# Editing an antibody Fv against a bacterial YCII-related domain-containing protein

The starting design is an antibody Fv that sits against a largely helical face of a bacterial YCII-related domain-containing protein. Every structure and binding outcome here is computed, and none is measured.

Target sequence: MFFVTLKYSEQRDKAGQFMDGHKEWLKRGFDDGVFLMAGSLQPDLGGGIMAHNTALAELQKRMNEDPFVANNVVAADILEIAPAKMDARLAFLSEDGA

Starting design: VH: DVQLQESGPSLVKPSQTLSLTCSVTGDSIRNGSWSWIRKFPGNRLEYMGYVDIKGGAYYNPSLKSRISITRDTSKNQYYLDLNSVTTEDTATYYCANSTLQYWGQGTLVTVSA VL: DIVLTQSPATLSVTPGNSVSLSCRASQSISRAVHWYQQKSHESPRLLIKAASFLMSGIPSRFSGSGSGTDFTLSINSVETEDFGMYFCQQAREEPETFGGGTKLEIK

Modelled complex:
């Protein structure tokens, strides 16, 4: 599984111009079954996304398709986590694909 | 739903440029990255490259000096140009979305004198 | 480039029997492997992504497993429509690469 940080970058002020495209991009990520959660990095540091059912190079291409990333509103950093222990409510993240 | 269709010549002479078009329907190409893949005789697949949402491109290093991938968002099309072709470039050429989930039907291009 | 080695090159099977197809990577790719089916005169069809995630519309007799360098596509009780080529693909790093394929044919 992956955690992505979308920290504010040089063109932060232009977020409004690209917001509709960003929302459409988020929707595609959820519709494709890749994004599990998206939210705000506190305190006011940008966005965060949890991703699953994808591969690293493929996820990087997906992140680069975000209008916020493409226009330097945010910078994306991908952290890959190999799950070792998890709460039963998250069992679907296991290596067995359950 | 997204549909992709390759078009272009089926025969190209050595040393010429192979030029293919992918027509996309069901989504705007402005919103994602779009790939070219080829399959050689003998079932070897090669990822050739893609055009991104900024109109920039990634190229497989094996092809970098010969390949160009571009797009025209007003026509909802993207293109493959492969210059200085040899008989080793004979293959079936596919366009596909960035995650290789949606593929065109493929077009066989033969490079022959 | 990451090399994917598929074995066997050809697998002959009687319908109703189960099979396993192997894909080995030249270095660890975690779970970054996809599996495709390609029948004669058709485009590749994505079956499984990220080693084990079965795509919508793919029969449940298909399953995937593995991590690191060794990956398996399993078909439980092969049906006549399953014959064709099977490719693995890595998406860990660019350039993305494919295995040489396994031909599944009727015995």
């Amino acid at each position: 599984m992956f955690f992505v940080t979308l920290k504010y970058s040089e063109q932060r002020d232009k977020a409004g111009q690209f917001m509709d495209g960003h929302k459409e991009w988020l929707k595609r990520g959820f519709d494709d079954g890749v994004f599990l959660m998206a939210g705000s990095l506190q305190p006011d540091l940008g966005g965060g996304i949890m991703a699953h059912n994808t591969a690293l190079a493929e996820l990087q291409k997906r992140m680069n398709e975000d209008p916020f990333v493409a226009n330097n509103v945010v910078a994306a950093d991908i952290l890959e986590i190999a799950p070792a222990k998890m709460d039963a409510r998250l069992a679907f993240l296991s290596e067995d694909g359950a | 739903d997204v549909q992709l269709q390759e078009s272009g010549p089926s025969l190209v002479k050595p040393s010429q440029t192979l030029s293919l078009t992918c027509s996309v329907t069901g989504d705007s190409i402005r919103n994602g990255s779009w790939s070219w893949i080829r399959k050689f005789p003998g079932n070897r697949l090669e990822y050739m490259g893609y055009v991104d949402i900024k109109g920039g491109a990634y190229y497989n290093p094996s092809l970098k000096s010969r390949i160009s991938i571009t797009r025209d968002t007003s026509k909802n099309q993207y293109y493959l140009d492969l210059n200085s072709v040899t008989t080793e470039d004979t293959a079936t050429y596919y366009c596909a979305n960035s995650t290789l989930q949606y593929w065109g039907q493929g077009t066989l291009v033969t490079v022959s004198a | 480039d990451i090399v994917l080695t598929q074995s066997p090159a050809t697998l002959s099977v009687t319908p109703g029997n189960s099979v396993s197809l192997s894909c080995r990577a030249s270095q660890s790719i975690s779970r970054a492997v996809h599996w495709y089916q390609q029948k004669s005169h058709e485009s590749p069809r994505l079956l499984i992504k990220a080693a084990s995630f079965l795509m919508s519309g793919i029969p449940s007799r298909f399953s995937g497993s593995g991590s690191g360098t060794d990956f398996t596509l399993s078909i439980n009780s092969v049906e006549t429509e399953d014959f064709g080529m099977y490719f693995c693909q890595q998406a860990r790093e660019e350039p993305e690469t494919f295995g040489g394929g396994t031909k599944l044919e009727i015995k």

Binder residues carry H: or L: for the heavy or light chain, target residues have no prefix, and numbering is sequential along each chain. The heavy chain meets Glu58, Lys61 and Glu65 and reaches Arg28 and Ala70. The light chain covers Asn53 through Glu58 and forms salt bridges with Lys61 and Glu80.

## Trial 1: glycine in place of L:Ala32, tyrosine in place of L:Arg92

This pair is predicted to be strongly affinity-enhancing. In CDR-L1, alanine rests against Ala55, which glycine only grazes. In CDR-L3, tyrosine gives up the Glu80 salt bridge, keeps the backbone hydrogen bond to Ala57 and packs against Leu56. L:Ala91 gains a backbone bond to Glu58. Removing a methyl group may let the backbones settle closer, although neither edit is tested alone. Both enter the current lead.

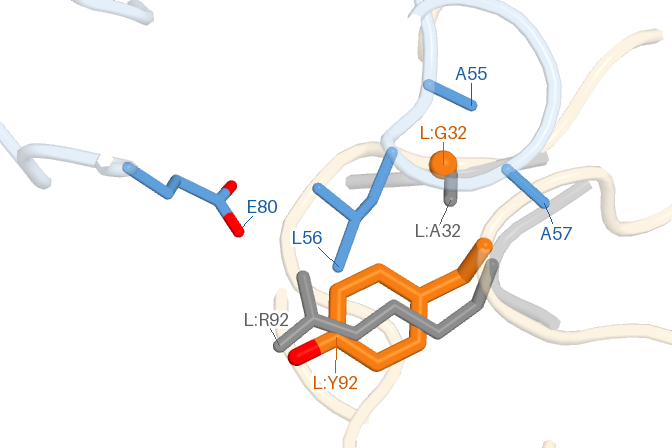
Glycine at L:32 and tyrosine at L:92 near Ala55, Leu56, Ala57 and Glu80, with old side chains gray, new ones orange and target residues blue. Only one of the repeated predictions is pictured each time, with dashes for its possible hydrogen bonds; the description keeps to bonds found in a majority of the models.

## Trial 2: tryptophan in place of H:Asn31, aspartate in place of L:Tyr92

Predicted affinity worsens sharply. The current lead bonds to Arg28 through the backbone of H:Asn31 in CDR-H1 and contacts Leu56 and Ala57 through L:Tyr92, but the variant cannot be placed reliably. Tryptophan may be too bulky, or aspartate may repel Glu80. Neither edit is kept.

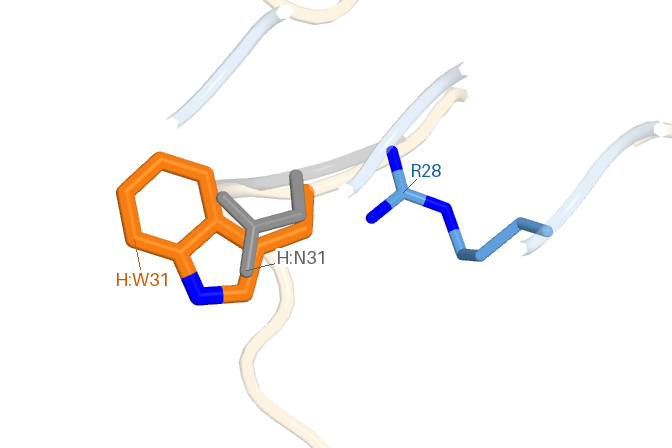
Tryptophan at H:31 near Arg28, overlaid on the earlier pose.

## Trial 3: asparagine in place of L:Arg31, valine in place of L:Ala91

The model estimates that these edits greatly diminish binding. Arginine's salt bridge from CDR-L1 to Asp96 gives way to a faint contact with Thr54. Valine presses against Glu58 and retains that backbone bond but loses the one to Ala57, while H:Thr99 loses contact with Glu58. A branched side chain may disturb the close fit of CDR-L3. The current lead stands.

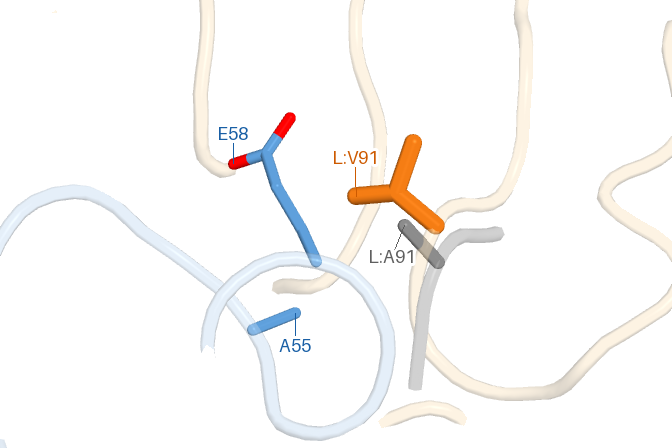
Valine at L:91 with Ala55 and Glu58.

## Trial 4: tyrosine in place of L:Gly32, leucine in place of L:Tyr92

Modelled binding deteriorates markedly versus the current lead. The new tyrosine lies against Thr54 and Ala55, but leucine loses the Leu56 packing and Ala57 bond. Contacts appear elsewhere, including a salt bridge from L:Glu94 to Lys61, while links from H:Ser98 to Lys61, H:Thr99 to Glu58 and L:Ser30 to Glu80 disappear. A large ring replacing glycine may shift the whole interface. Both edits are dropped.

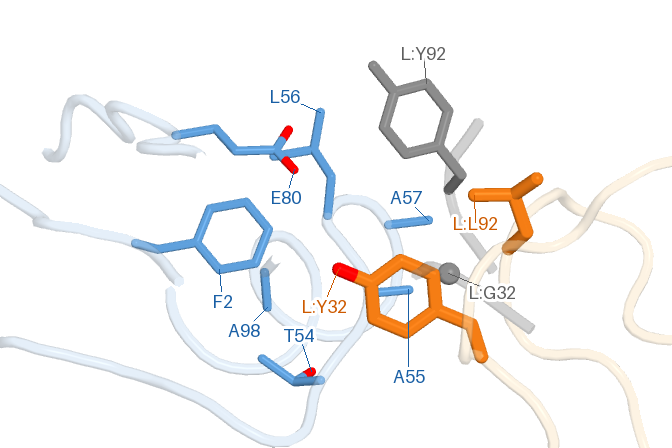
Tyrosine at L:32 and leucine at L:92 with Thr54, Ala55, Leu56 and Ala57.

## Trial 5: serine in place of H:Asn31, asparagine in place of H:Asp52

Computed affinity is similar to that of the current lead, which stays. Serine preserves the Arg28 hydrogen bond, plausibly because it comes from the binder's backbone. H:52, in CDR-H2, makes no consistent target contact as either residue.

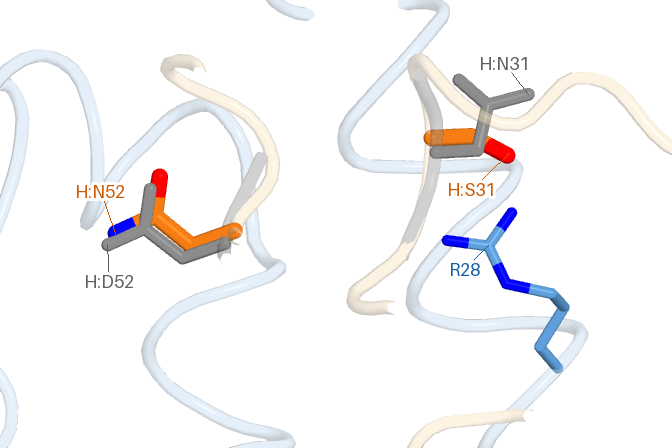
Serine at H:31 and asparagine at H:52, shown with Arg28.

## Trial 6: asparagine in place of H:Asp52, tyrosine in place of L:Phe53

The prediction for this pair is affinity-neutral. H:52 still lacks a steady contact, and either aromatic ring in CDR-L2 rests on Asn53, so the hydroxyl appears to add little. H:Ser33 gains contact with Lys61 without evident benefit. Neither edit is carried forward.

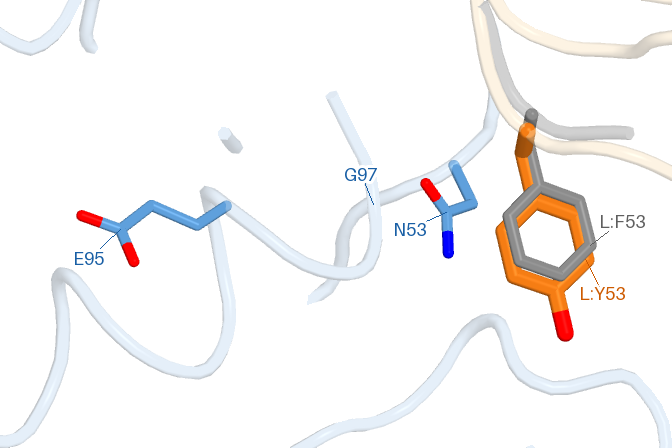
Tyrosine at L:53 with Asn53, Glu95 and Gly97.

## Trial 7: serine in place of L:Glu94, glutamine in place of L:Glu96

Expected affinity falls steeply, and the variant has no dependable pose. In the current lead's CDR-L3, L:Glu94 only brushes Ala57, whereas L:Glu96 forms a salt bridge with Lys61. Losing that charge pair is the likelier cause, though the edits are not separated. Both are discarded.

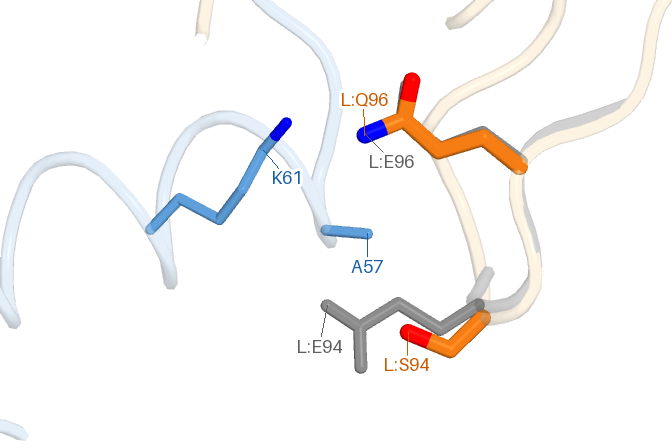
Serine at L:94 and glutamine at L:96 near Ala57 and Lys61, overlaid on the earlier pose.

## Trial 8: threonine in place of both H:Ser33 and H:Ile53

The model estimates that these edits boost binding. In CDR-H1, threonine keeps serine's backbone and side-chain hydrogen bonds to Glu65. In CDR-H2, threonine stays against Glu65 but gives up isoleucine's contact with Ala70. No new contact explains the gain; a smaller, polar neighbor may suit the carboxylate, or branching may steady the H:33 hydroxyl. Both edits join the current lead.

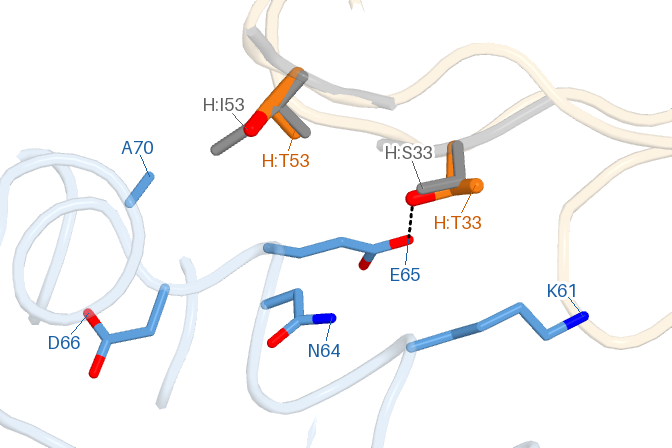
Threonines at H:33 and H:53 with Lys61, Glu65 and Ala70.

## Trial 9: leucine in place of L:Phe53, glutamate in place of L:Ala91

Predicted binding deteriorates severely, leaving no trustworthy placement. Leucine removes the ring that meets Asn53, and glutamate adds bulk and charge where the backbone bonds to Ala57 and Glu58. Crowding or repulsion by Glu58 is plausible. The current lead is unchanged.

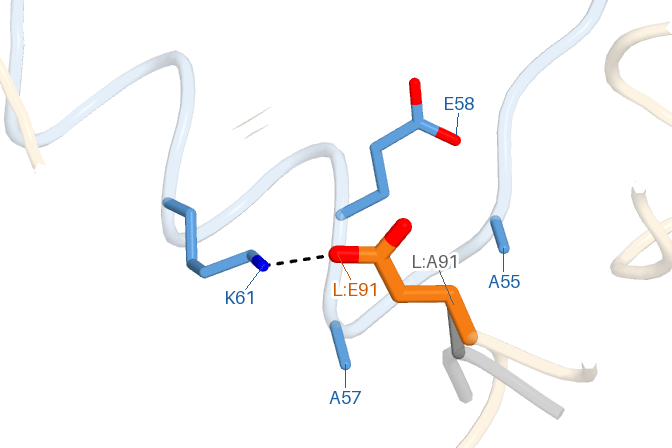
Glutamate at L:91 with Ala55, Ala57, Glu58 and Lys61.

## Trial 10: tyrosine in place of H:Asn31, serine in place of H:Thr33

Computed affinity is lower than the current lead's. Tyrosine loses the Arg28 bond and only skims Arg28 and Glu65. Serine keeps the Glu65 bonds and, along with H:Ser98, gains packing against Lys61. The cost could come from a large ring at H:31, the missing threonine methyl, or both. Neither edit is retained.

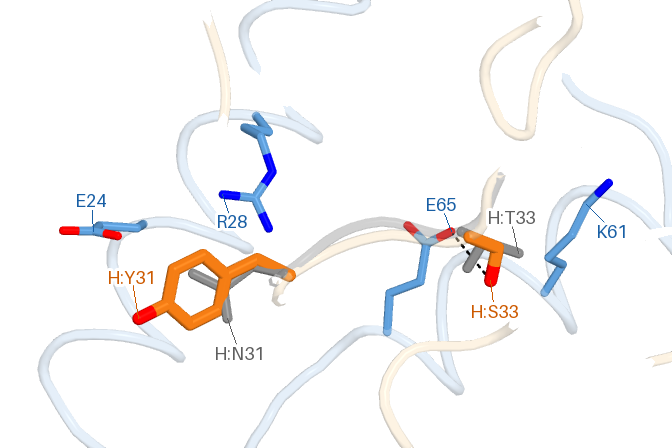
Tyrosine at H:31 and serine at H:33 with Glu24, Arg28, Lys61 and Glu65.

## Trial 11: arginine in place of H:Tyr50, valine in place of H:Thr99

These edits are predicted to be strongly affinity-reducing and are dropped. In the current lead, H:Tyr50 in CDR-H2 lies against Lys61, and H:Thr99 in CDR-H3 against Glu58. The variant's pose is too uncertain to assign contacts, but arginine beside Lys61 would bring like charges together.

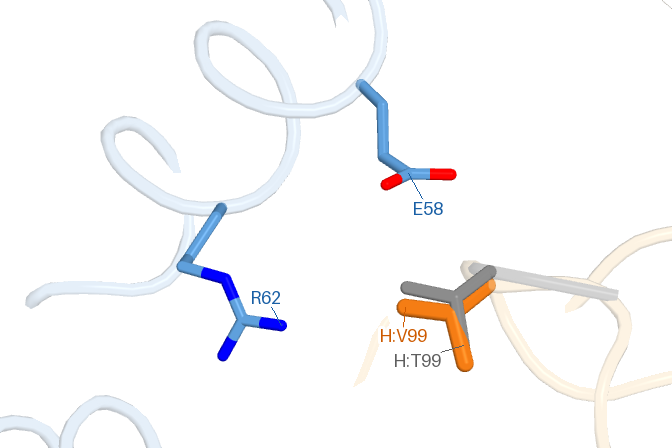
Valine at H:99 near Glu58 and Arg62, overlaid on the earlier pose.

## Trial 12: valine in place of H:Thr53, tyrosine in place of L:Arg31

Modelled affinity worsens. Valine still meets Glu65, but neighboring H:Lys54 loses its bond to the Ala70 backbone. Tyrosine trades arginine's Glu95 contact for packing against Met1, Phe2 and Thr54 and a bond to the Met1 backbone. These gains may not repay the loss of threonine's hydroxyl or arginine's charge near acidic residues. The current lead remains.

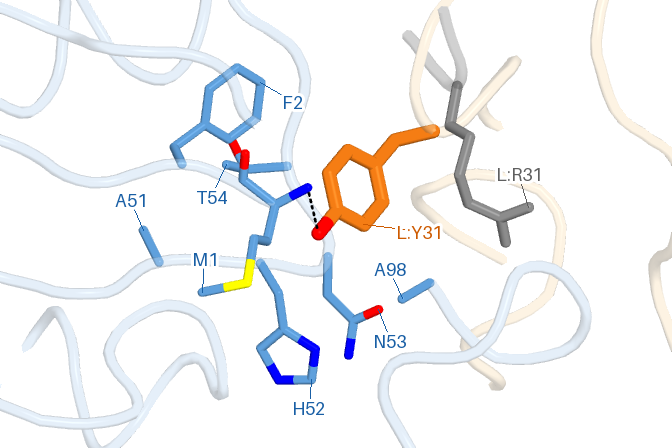
Tyrosine at L:31 with Met1, Phe2 and Thr54.

## Trial 13: methionine in place of H:Thr53, threonine in place of H:Ser98

The model estimates that this pair diminishes binding. Methionine maintains contact with Glu65. In CDR-H3, threonine keeps the backbone bond to Lys61, adds packing there and bonds to Glu65. L:Tyr92 gains a bond to Glu80, while H:Asn31 loses its bond to Arg28. The contacts do not clearly explain the decline, and neither edit is kept.

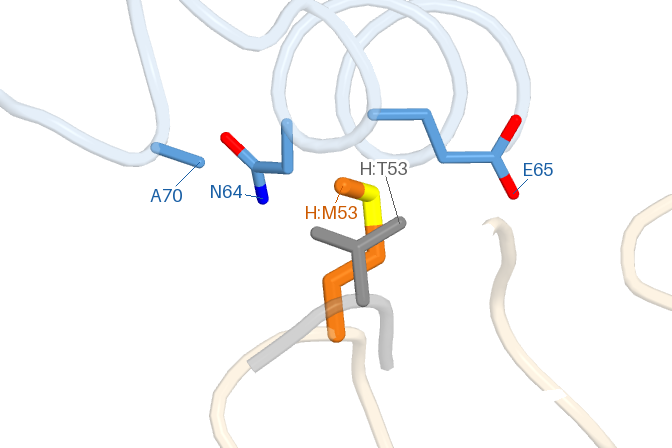
Methionine at H:53 with Asn64, Glu65 and Ala70.

## Trial 14: proline in place of H:Thr99, alanine in place of L:Glu93

Predicted binding holds steady versus the current lead, which is retained. Proline meets Glu58 as threonine does, and L:93 in CDR-L3 hardly reaches Ala57 either way. Lys61 loses its hydrogen bond with H:Ser98 and gains one with framework residue H:Tyr47, possibly an even exchange.

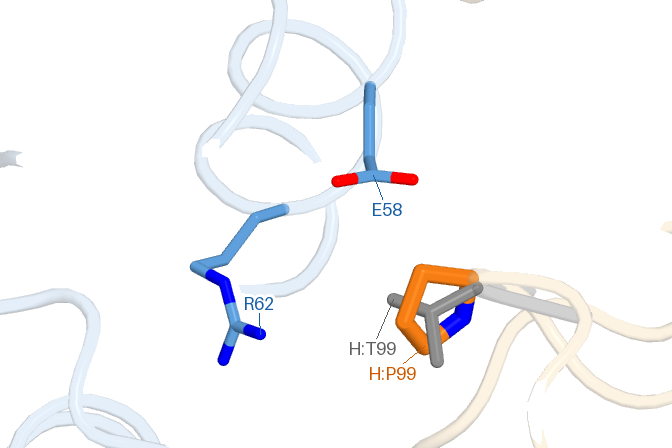
Proline at H:99 with Glu58 and Arg62.

## Trial 15: isoleucine in place of H:Thr53, leucine in place of L:Tyr92

Expected affinity is lower than the current lead's. Isoleucine keeps the Glu65 contact and regains Ala70, while leucine holds the Ala57 backbone bond but loses Leu56. Either the less polar H:53 or the lost packing could be responsible. Both edits are set aside.

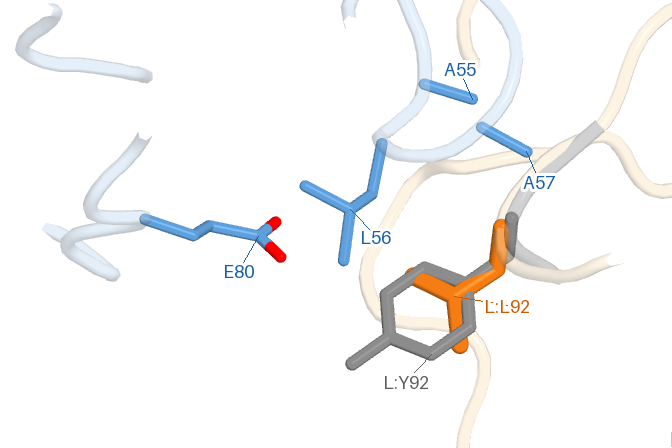
Leucine at L:92 with Ala55, Leu56, Ala57 and Glu80.

## Trial 16: arginine in place of L:Tyr92, methionine in place of L:Glu93

This pair is computed to be affinity-neutral and is not adopted. Arginine preserves the Leu56 and Ala57 contacts and restores the Glu80 salt bridge. Methionine, like glutamate, scarcely meets Ala57, and H:Asn31 loses its Arg28 bond. Tolerance of arginine hints that L:Gly32 matters in the first trial's gain, without isolating it.

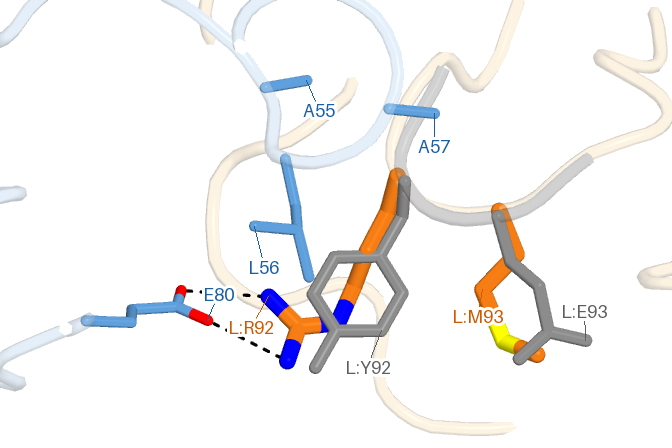
Arginine at L:92 and methionine at L:93 with Leu56, Ala57 and Glu80.

## The final design and what the target favors

The best design comes from trial 8 and carries L:Gly32, L:Tyr92, H:Thr33 and H:Thr53. Its interface is confidently modelled, and its predicted binding is far better than the starting design's.

Final design: VH: DVQLQESGPSLVKPSQTLSLTCSVTGDSIRNGTWSWIRKFPGNRLEYMGYVDTKGGAYYNPSLKSRISITRDTSKNQYYLDLNSVTTEDTATYYCANSTLQYWGQGTLVTVSA VL: DIVLTQSPATLSVTPGNSVSLSCRASQSISRGVHWYQQKSHESPRLLIKAASFLMSGIPSRFSGSGSGTDFTLSINSVETEDFGMYFCQQAYEEPETFGGGTKLEIK

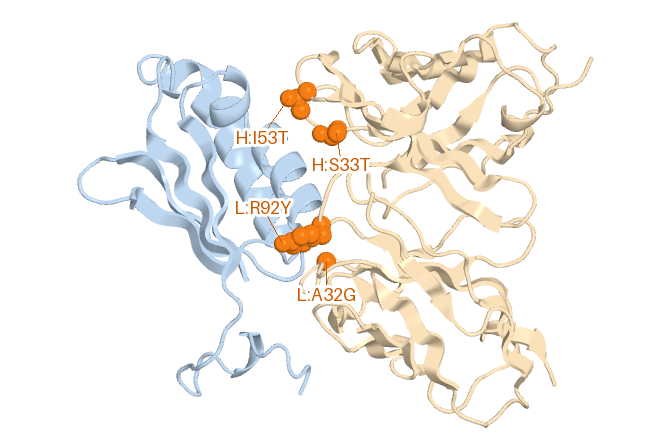
The final complex, with the target pale blue, the binder pale orange and side chains that differ from the start as orange spheres.

Because the edits come in pairs, preferences at single positions are inferences. In the light chain, the predictions favor small residues at L:32 and L:91, allowing backbone bonds to Ala57 and Glu58, and tyrosine or arginine at L:92 to reach Leu56. They also favor keeping an acid at L:96 opposite Lys61, arginine at L:31 near the target's acidic tail, and an aromatic ring at L:53 against Asn53.

In the heavy chain, they favor threonines at H:33 and H:53 around Glu65, a small polar residue at H:31 near Arg28, and retaining H:Tyr50 against Lys61. H:52 and L:93 appear tolerant of the changes tried. The predictions disfavor bulk at H:31, L:32 or L:91, hydrophobic residues at H:53, leucine or aspartate at L:92, and like charges beside Glu58 or Lys61.